# Minibinder variants against the BTB domain of human ZBTB24

Target, the BTB domain of zinc finger and BTB domain-containing protein 24: GQLVVHSDAHSDTVLASFEDQRKKGFLCDITLIVENVHFRAHKALLAASSEYFSMMFAEEGEIGQSIYMLEGMVADTFGILLEFIYTGYLHASEKSTEQILATAQFLKVYDLVKAYTDFQNNHS

Starting minibinder, 85 residues: MSEEEDEGARIQRKPSPEAKELKKKFRGKRVRIIRKSRPDEPSEGTVALVLYDLRDKKWYAIAKEDGRLEPYGIPIEEIVEIIEI

Modelled complex:
């Protein structure tokens, strides 16, 4: 017969490994330039988390690009959003949340928008 | 010089003068905006960001409008008038 076995921790373990890779630049296939700060990342994870990046990479066809300049974004804000993508945690000051939400909405990182909205409803 | 010449690399080398001015004057400020498509419907809110969309190759003002939960983007070519309030 067949067995179905599930691990509650597997997704978190895999994501933590991708975060470790990102910090080391290991297997990163994209560089995002924001205010002259270079962010290395994995296209697959960006596309999985952001409908904006998903659609952008899909439009490239077989040969994609590896360097993107995100004009007008703020480096500190983008770094916080990228950390959320790789960990599920948003570590931000109150002063930066409006800008983070605007960035997440533009990039269509719906999980961040939902998480923040849920947080506001529970703590307002 | 055209931003489309670098589409393969997706690098924006020069910001729009209009976008630069909007960032300088209005980012972080409360504003009233009048749009071409809705000239009788001014909106009020805060400009959070002024950024370039690599997909449609347009500059946007990203604003948190009064009465809305989430920010939204306005193409800067759509702005007829913007004033600090």
């Amino acid at each position: 017969g067949q067995l179905v076995v599930h691990s509650d921790a597997h997704s978190d373990t895999v994501l933590a490994s991708f975060e470790d890779q990102r910090k080391k630049g290991f297997l990163c296939d994209i560089t995002l330039i924001v205010e002259n700060v270079h962010f290395r990342a994995h296209k697959a994870l960006l596309a999985a988390s952001s409908e904006y990046f998903s659609m952008m990479f899909a439009e490239e066809g077989e040969i994609g690009q590896s360097i993107y300049m995100l004009e007008g974004m703020v480096a500190d804000t983008f770094g916080i959003l990228l950390e959320f993508i790789y960990t599920g945690y948003l570590h931000a000051s109150e002063k930066s949340t409006e800008q983070i939400l605007a960035t997440a909405q533009f990039l269509k990182v719906y999980d961040l928008v939902k998480a923040y909205t849920d947080f506001q409803n529970n703590h307002s | 010089m055209s931003e489309e010449e670098d589409e393969g690399a997706r690098i924006q080398r020069k910001p729009s003068p209009e976008a630069k001015e909007l960032k300088k004057k209005f980012r972080g400020k409360r504003v009233r905006i009048i749009r071409k498509s809705r000239p009788d419907e001014p909106s009020e809110g805060t400009v959070a960001l002024v950024l370039y969309d690599l997909r449609d190759k347009k500059w946007y003002a990203i604003a948190k409008e009064d009465g809305r939960l989430e920010p939204y983007g306005i193409p800067i070519e759509e702005i007829v008038e913007i004033i600090e309030i």

The site combined target helices bearing Y52 to E59 and E98 to Q120 with a strand and loop spanning Y68 to V74. The binder's second strand lay across it, making a backbone hydrogen bond to target E71, with the third strand and several loops adding contacts.

All structures and effects were computed, not measured. Each design was built on the best one so far, called the baseline, and compared with it.

## Q12->G

Q12->G was predicted to be neutral and was not kept. Neither residue at this binder loop position held a lasting contact with the target, so removing the side chain apparently cost little.

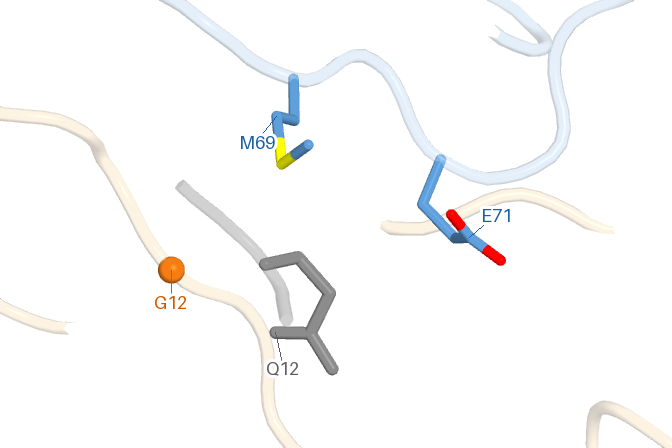
Q12->G, with the old residue in gray, the new in orange, and target M69 and E71 in blue. Here and below, any dashes link polar atoms that lie close in one sampled model; the text goes by what most predictions agree on, which may be fewer bonds.

## R55->E and E70->V

With R55->E and E70->V, both in binder loops, the modelled interaction got much weaker, and the binder could not be placed reliably. R55 had lain against target Y52, M55 and M56 and formed a salt bridge with target E59, while E70 had met target Q105 and V113. Putting a negative charge beside target E59 was a plausible cause, though neither mutation was tested alone.

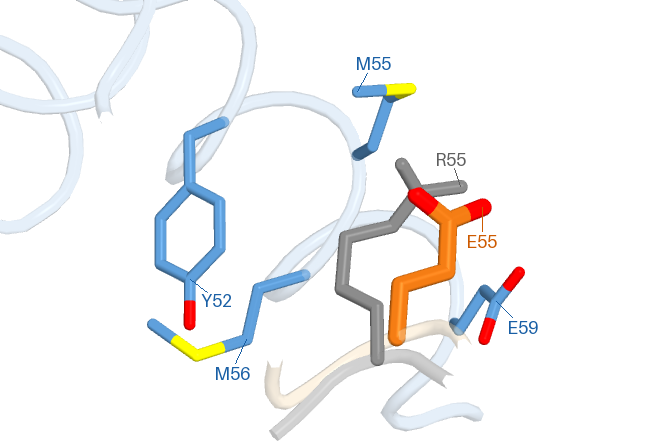
R55->E with target Y52, M55, M56 and E59.

## Q12->R

Q12->R was predicted to be tolerated, leaving the baseline unchanged. Arginine found no steady partner from this loop, and neighbouring binder I11 lost its contact with target M69 at no evident cost.

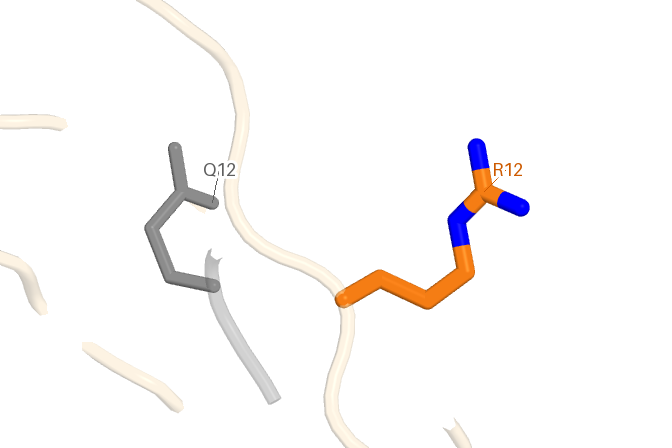
Q12->R, with the old binder overlaid on the new pose and no target residue near enough to show.

## I11->V and Q12->K

The pair I11->V and Q12->K was predicted to be neutral and was set aside. Valine met target Y68 where isoleucine had met M69, lysine stayed unengaged, and binder R10 let go of target Y68. This loop seemed able to trade contacts with little consequence.

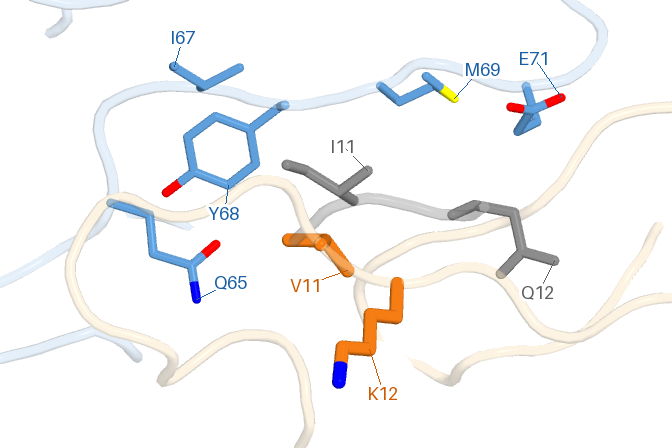
I11->V and Q12->K with target Q65, I67, Y68, M69 and E71.

## L49->F and K64->L

Combining L49->F with K64->L gave a far poorer predicted binder, without a dependable placement. On the binder's second strand, L49 had nestled against target Q99, A102 and T103; on the third, K64 had only grazed target E98. A rigid ring may have been too bulky against that helix, but losing lysine's charge could also have mattered.

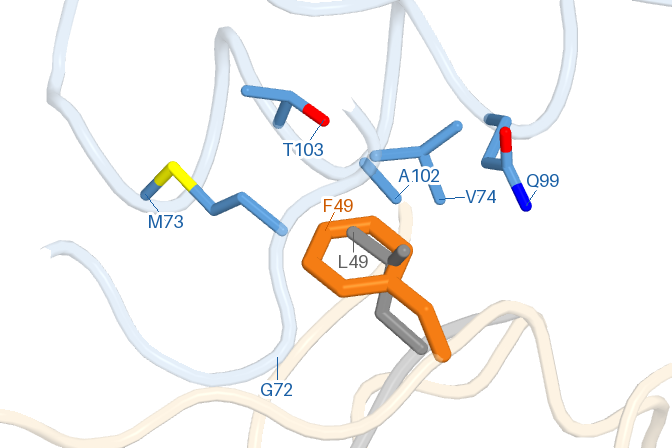
L49->F overlaid on the earlier pose, with target G72, M73, V74, Q99, A102 and T103.

## G8->L and W59->K

G8->L with W59->K was predicted to be severely damaging, and no trustworthy complex emerged. Binder G8, in a loop, had brushed target Q65, while third-strand W59 had rested against target E71. Lysine might have paired with that glutamate, but lacks tryptophan's broad, flat surface. Either that loss or the loss of glycine's flexibility could have been responsible.

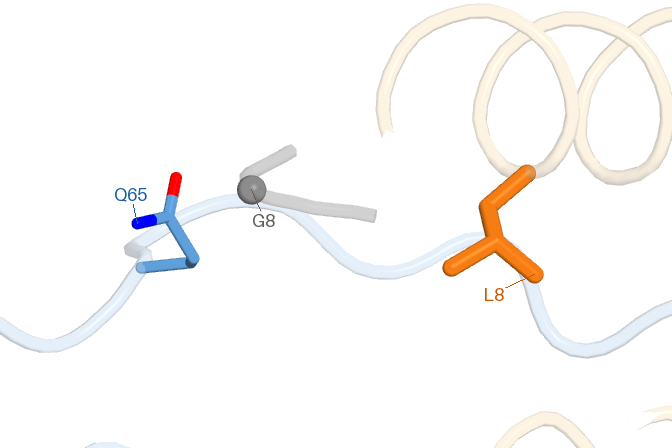
G8->L overlaid on the earlier pose, with target Q65.

## R27->M and E70->Q

After R27->M and E70->Q, the modelled interaction stayed about the same, so the starting design remained the baseline. Binder loop position 27 exchanged marginal contact with target G72 and V74 for equally marginal contact with Q99. Binder Q70 hydrogen-bonded to target Q105 and stayed against V113, while binder R10 lost target Y68. The new hydrogen bond came with no net benefit, perhaps because exposed polar groups pair just as well with water.

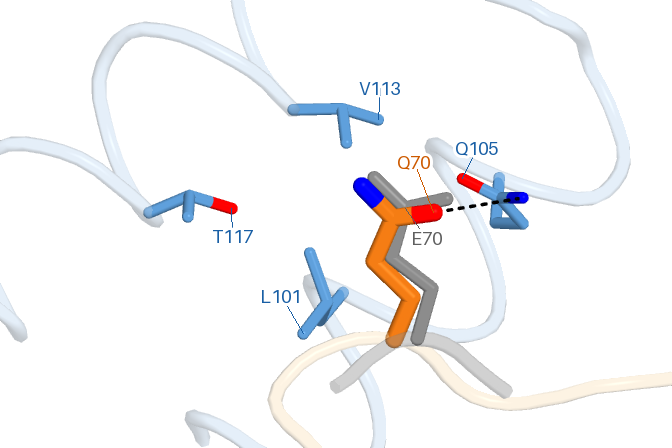
E70->Q with target L101, Q105, V113 and T117.

## R27->I and E70->V

The design with R27->I and E70->V was expected to be a stronger binder and became the baseline. Isoleucine skimmed target Q99 instead of G72 and V74, valine kept glutamate's contacts with target Q105 and V113, and binder A48 gained a backbone hydrogen bond to target Q99.

A compact nonpolar residue may have suited the surface by target V113, although the credit could not be divided. Since valine was acceptable here, R55->E became the likelier cause of the earlier loss with E70->V.

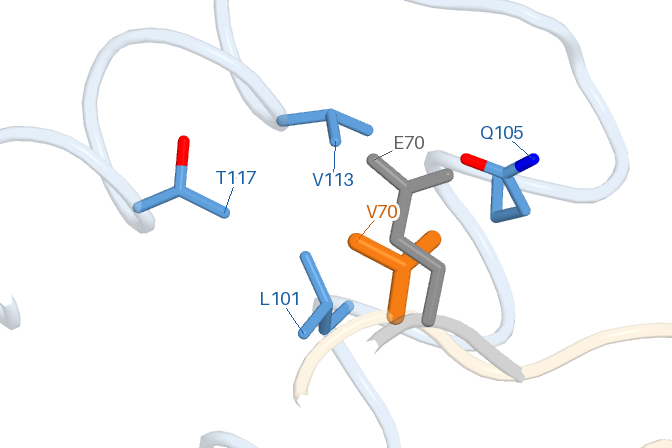
E70->V with target L101, Q105, V113 and T117.

## Y72->E

Y72->E was predicted to be strongly deleterious. Neither residue at this position on the binder's fourth strand held a steady target contact. Elsewhere, however, binder A9 lost its backbone hydrogen bond to target Q65, and binder L69 and P71 parted from target T117 and L101, respectively. The effect was probably indirect, with tyrosine supporting the preceding loop in a way that a smaller, charged residue could not.

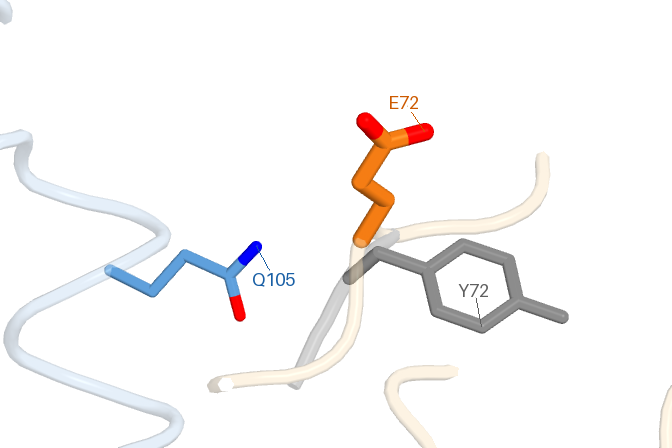
Y72->E with target Q105.

## D53->L and K64->F

D53->L and K64->F made the modelled interaction much weaker and left the binder's position uncertain. Second-strand D53 had hydrogen-bonded to target Y52 and sat against both that residue and target F106, whereas K64 had scarcely reached target E98. Leucine's side chain cannot form that hydrogen bond, which offered one explanation. However, both designs that made position 64 hydrophobic fared badly, so that mutation could not be excluded.

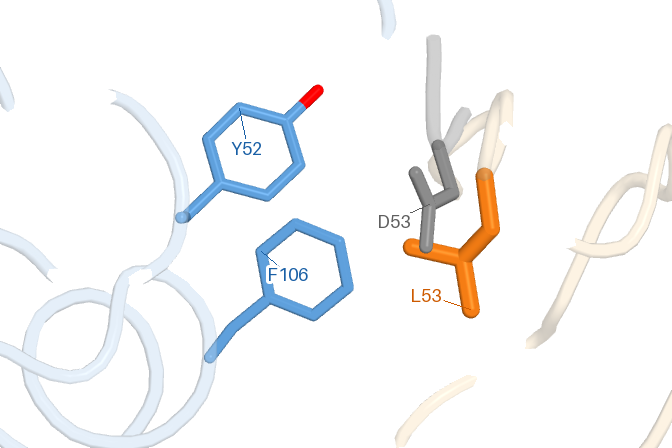
D53->L with target Y52 and F106.

## R10->H and L54->F

The loop mutations R10->H and L54->F produced a much poorer predicted binder. Histidine preserved the backbone hydrogen bond with target I67 and the contact with Y68, but met Q65 in place of M56. Phenylalanine retained leucine's backbone hydrogen bond to target Y52 and its contacts with M56 and Y68, and added M69. Meanwhile, binder R55 lost target M56. The ring may have disturbed the fit there, but the largely preserved contacts did not fully explain so large a drop.

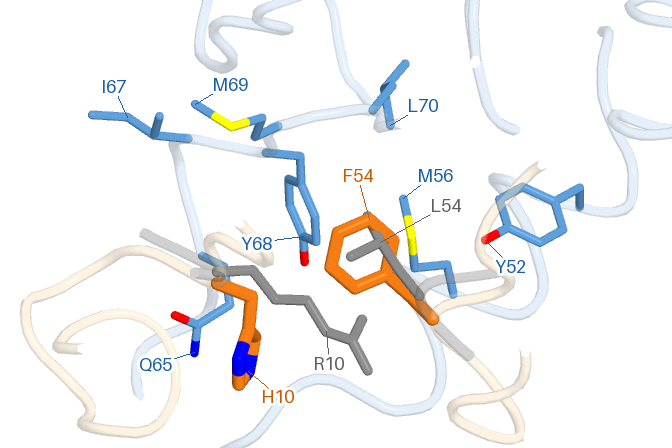
L54->F and R10->H with target Y52, M56, Q65 and I67 to L70.

## R10->L

R10->L was predicted to be tolerated but was not adopted. Arginine had touched target M56 and Y68 and shared a backbone hydrogen bond with I67; leucine merely grazed target M69. Those arginine contacts thus looked dispensable, which shifted suspicion in the previous design toward L54->F.

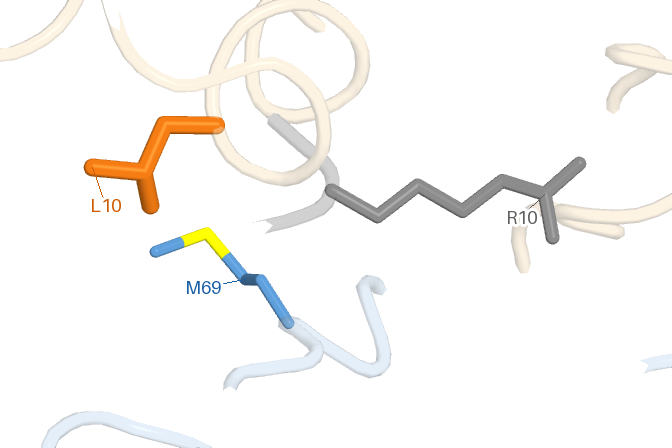
R10->L with target M69, the old binder overlaid on the new pose.

## L51->F and L54->F

Carrying L51->F and L54->F, this design was expected to be a far weaker binder, and its placement was unresolved. Second-strand L51 had fitted against target G72, M73 and F106, and L54 against target M56 and Y68. Both sites may have lacked room for an aromatic ring. L54->F had now appeared in two large losses, though never alone.

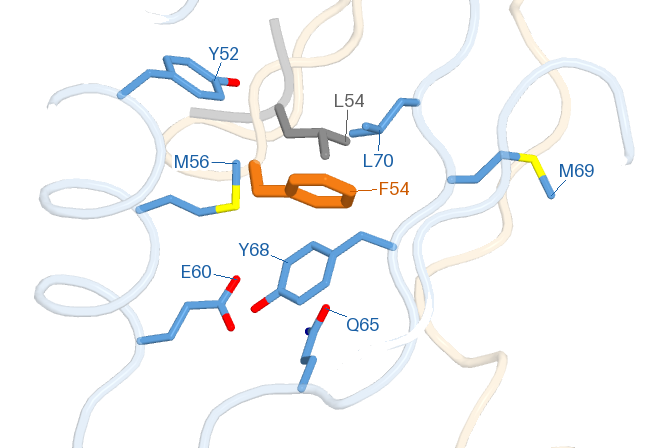
L54->F with target Y52, M56, E60, Q65 and Y68 to L70.

## L51->Y and I62->Y

L51->Y together with I62->Y was predicted to be highly damaging, again without a credible bound arrangement. Binder L51 had contacted target G72, M73 and F106, and third-strand I62 had covered target A102. Tyrosines may have crowded this patch or buried unpaired hydroxyl groups. Both aromatic replacements of L51 fared badly, consistent with a size limit, but each came with another mutation.

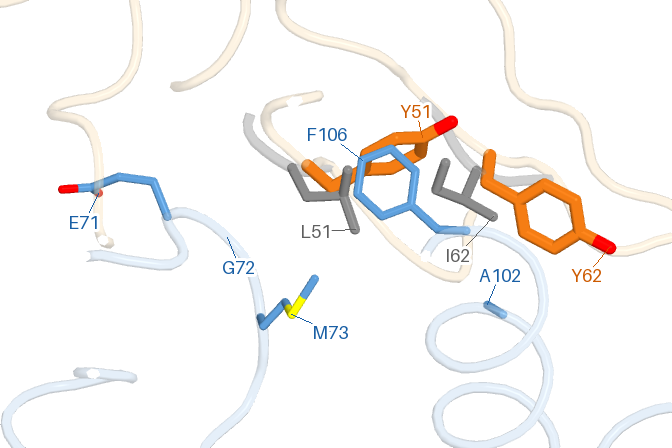
L51->Y and I62->Y overlaid on the earlier pose, with target E71, G72, M73, A102 and F106.

## I11->R and K23->Q

The pair I11->R and K23->Q was predicted to be advantageous and joined the baseline. Binder loop position 11 had no lasting target contact just before or after the change, and position 23, in the second helix, stayed at the fringe of target G72. Binder A9 lost its hydrogen bond to target Q65, and binder R10 and V70 lost contact with target Y68 and V113, respectively. The contacts did not explain the gain.

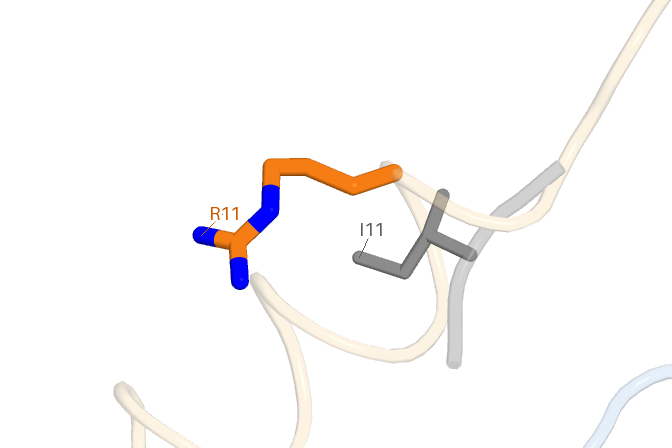
I11->R, with no target residue near enough to show.

## R13->L

R13->L left the modelled interaction essentially unchanged and was not carried forward. Arginine had leaned on target M69, whereas leucine found no consistent partner, again suggesting that individual contacts from this binder loop mattered little.

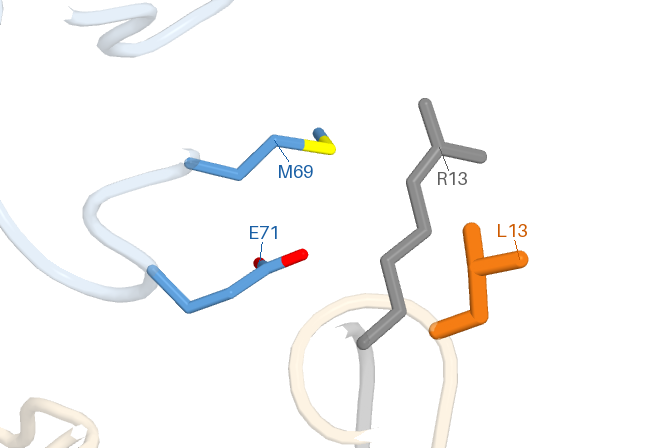
R13->L with target M69 and E71.

## I62->M

I62->M was predicted to be beneficial and was kept. From the third strand, isoleucine had reached only target A102, while methionine also reached Q105 and F106. Binder T46 gained a hydrogen bond to target E98, and binder Y52 and Y60 settled against target E71 and F106, respectively, although binder L49 lost target A102 and T103.

As the sole mutation, methionine earned the credit. Its flexible, unbranched chain probably followed the helix surface better than branched isoleucine, without the bulk of the tyrosine tried earlier.

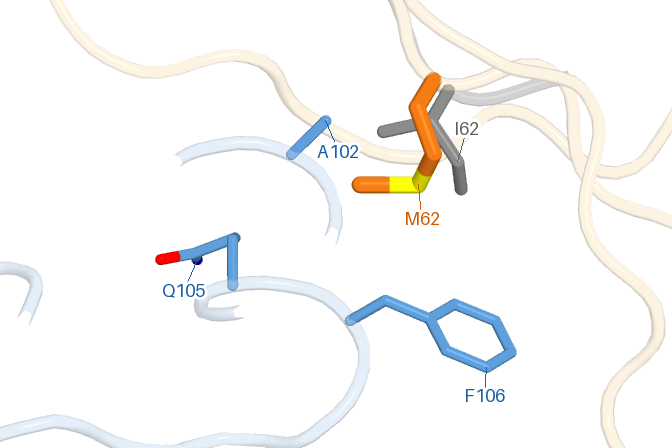
I62->M with target A102, Q105 and F106.

## I11->R, K23->Q, R27->I, I62->M and E70->V combined

The best design carried these five mutations. It was a far better predicted binder than the start, with a confidently modelled interface.

Final sequence: MSEEEDEGARRQRKPSPEAKELQKKFIGKRVRIIRKSRPDEPSEGTVALVLYDLRDKKWYAMAKEDGRLVPYGIPIEEIVEIIEI

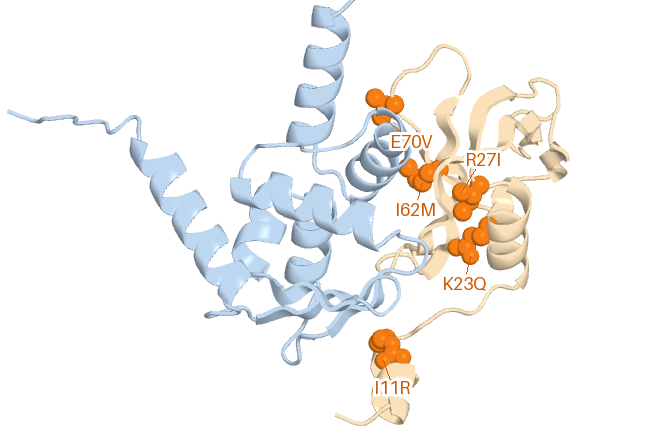
The final complex, with the target in pale blue, the binder in pale orange and the mutated side chains as orange spheres.

The predictions favored an interface carried by the binder's second and third strands and adjoining loops, with binder Y52 bonded backbone to backbone with target E71. The clearest preferences, from single mutations, were for flexible methionine at binder position 62, facing target A102, Q105 and F106, and for tyrosine over glutamate at binder position 72.

Less certainly, paired mutations favored leucines at binder positions 49, 51 and 54, a hydrogen-bond acceptor at 53 for target Y52, arginine at 55 for target E59, tryptophan at 59, and isoleucine at 27 with valine at 70. Binder positions 10 to 13 were mostly permissive. The predictions argued against aromatic replacements for the three leucines, a negative charge at 55 or 72 and, tentatively, leucine at 8 or a hydrophobic residue at 64.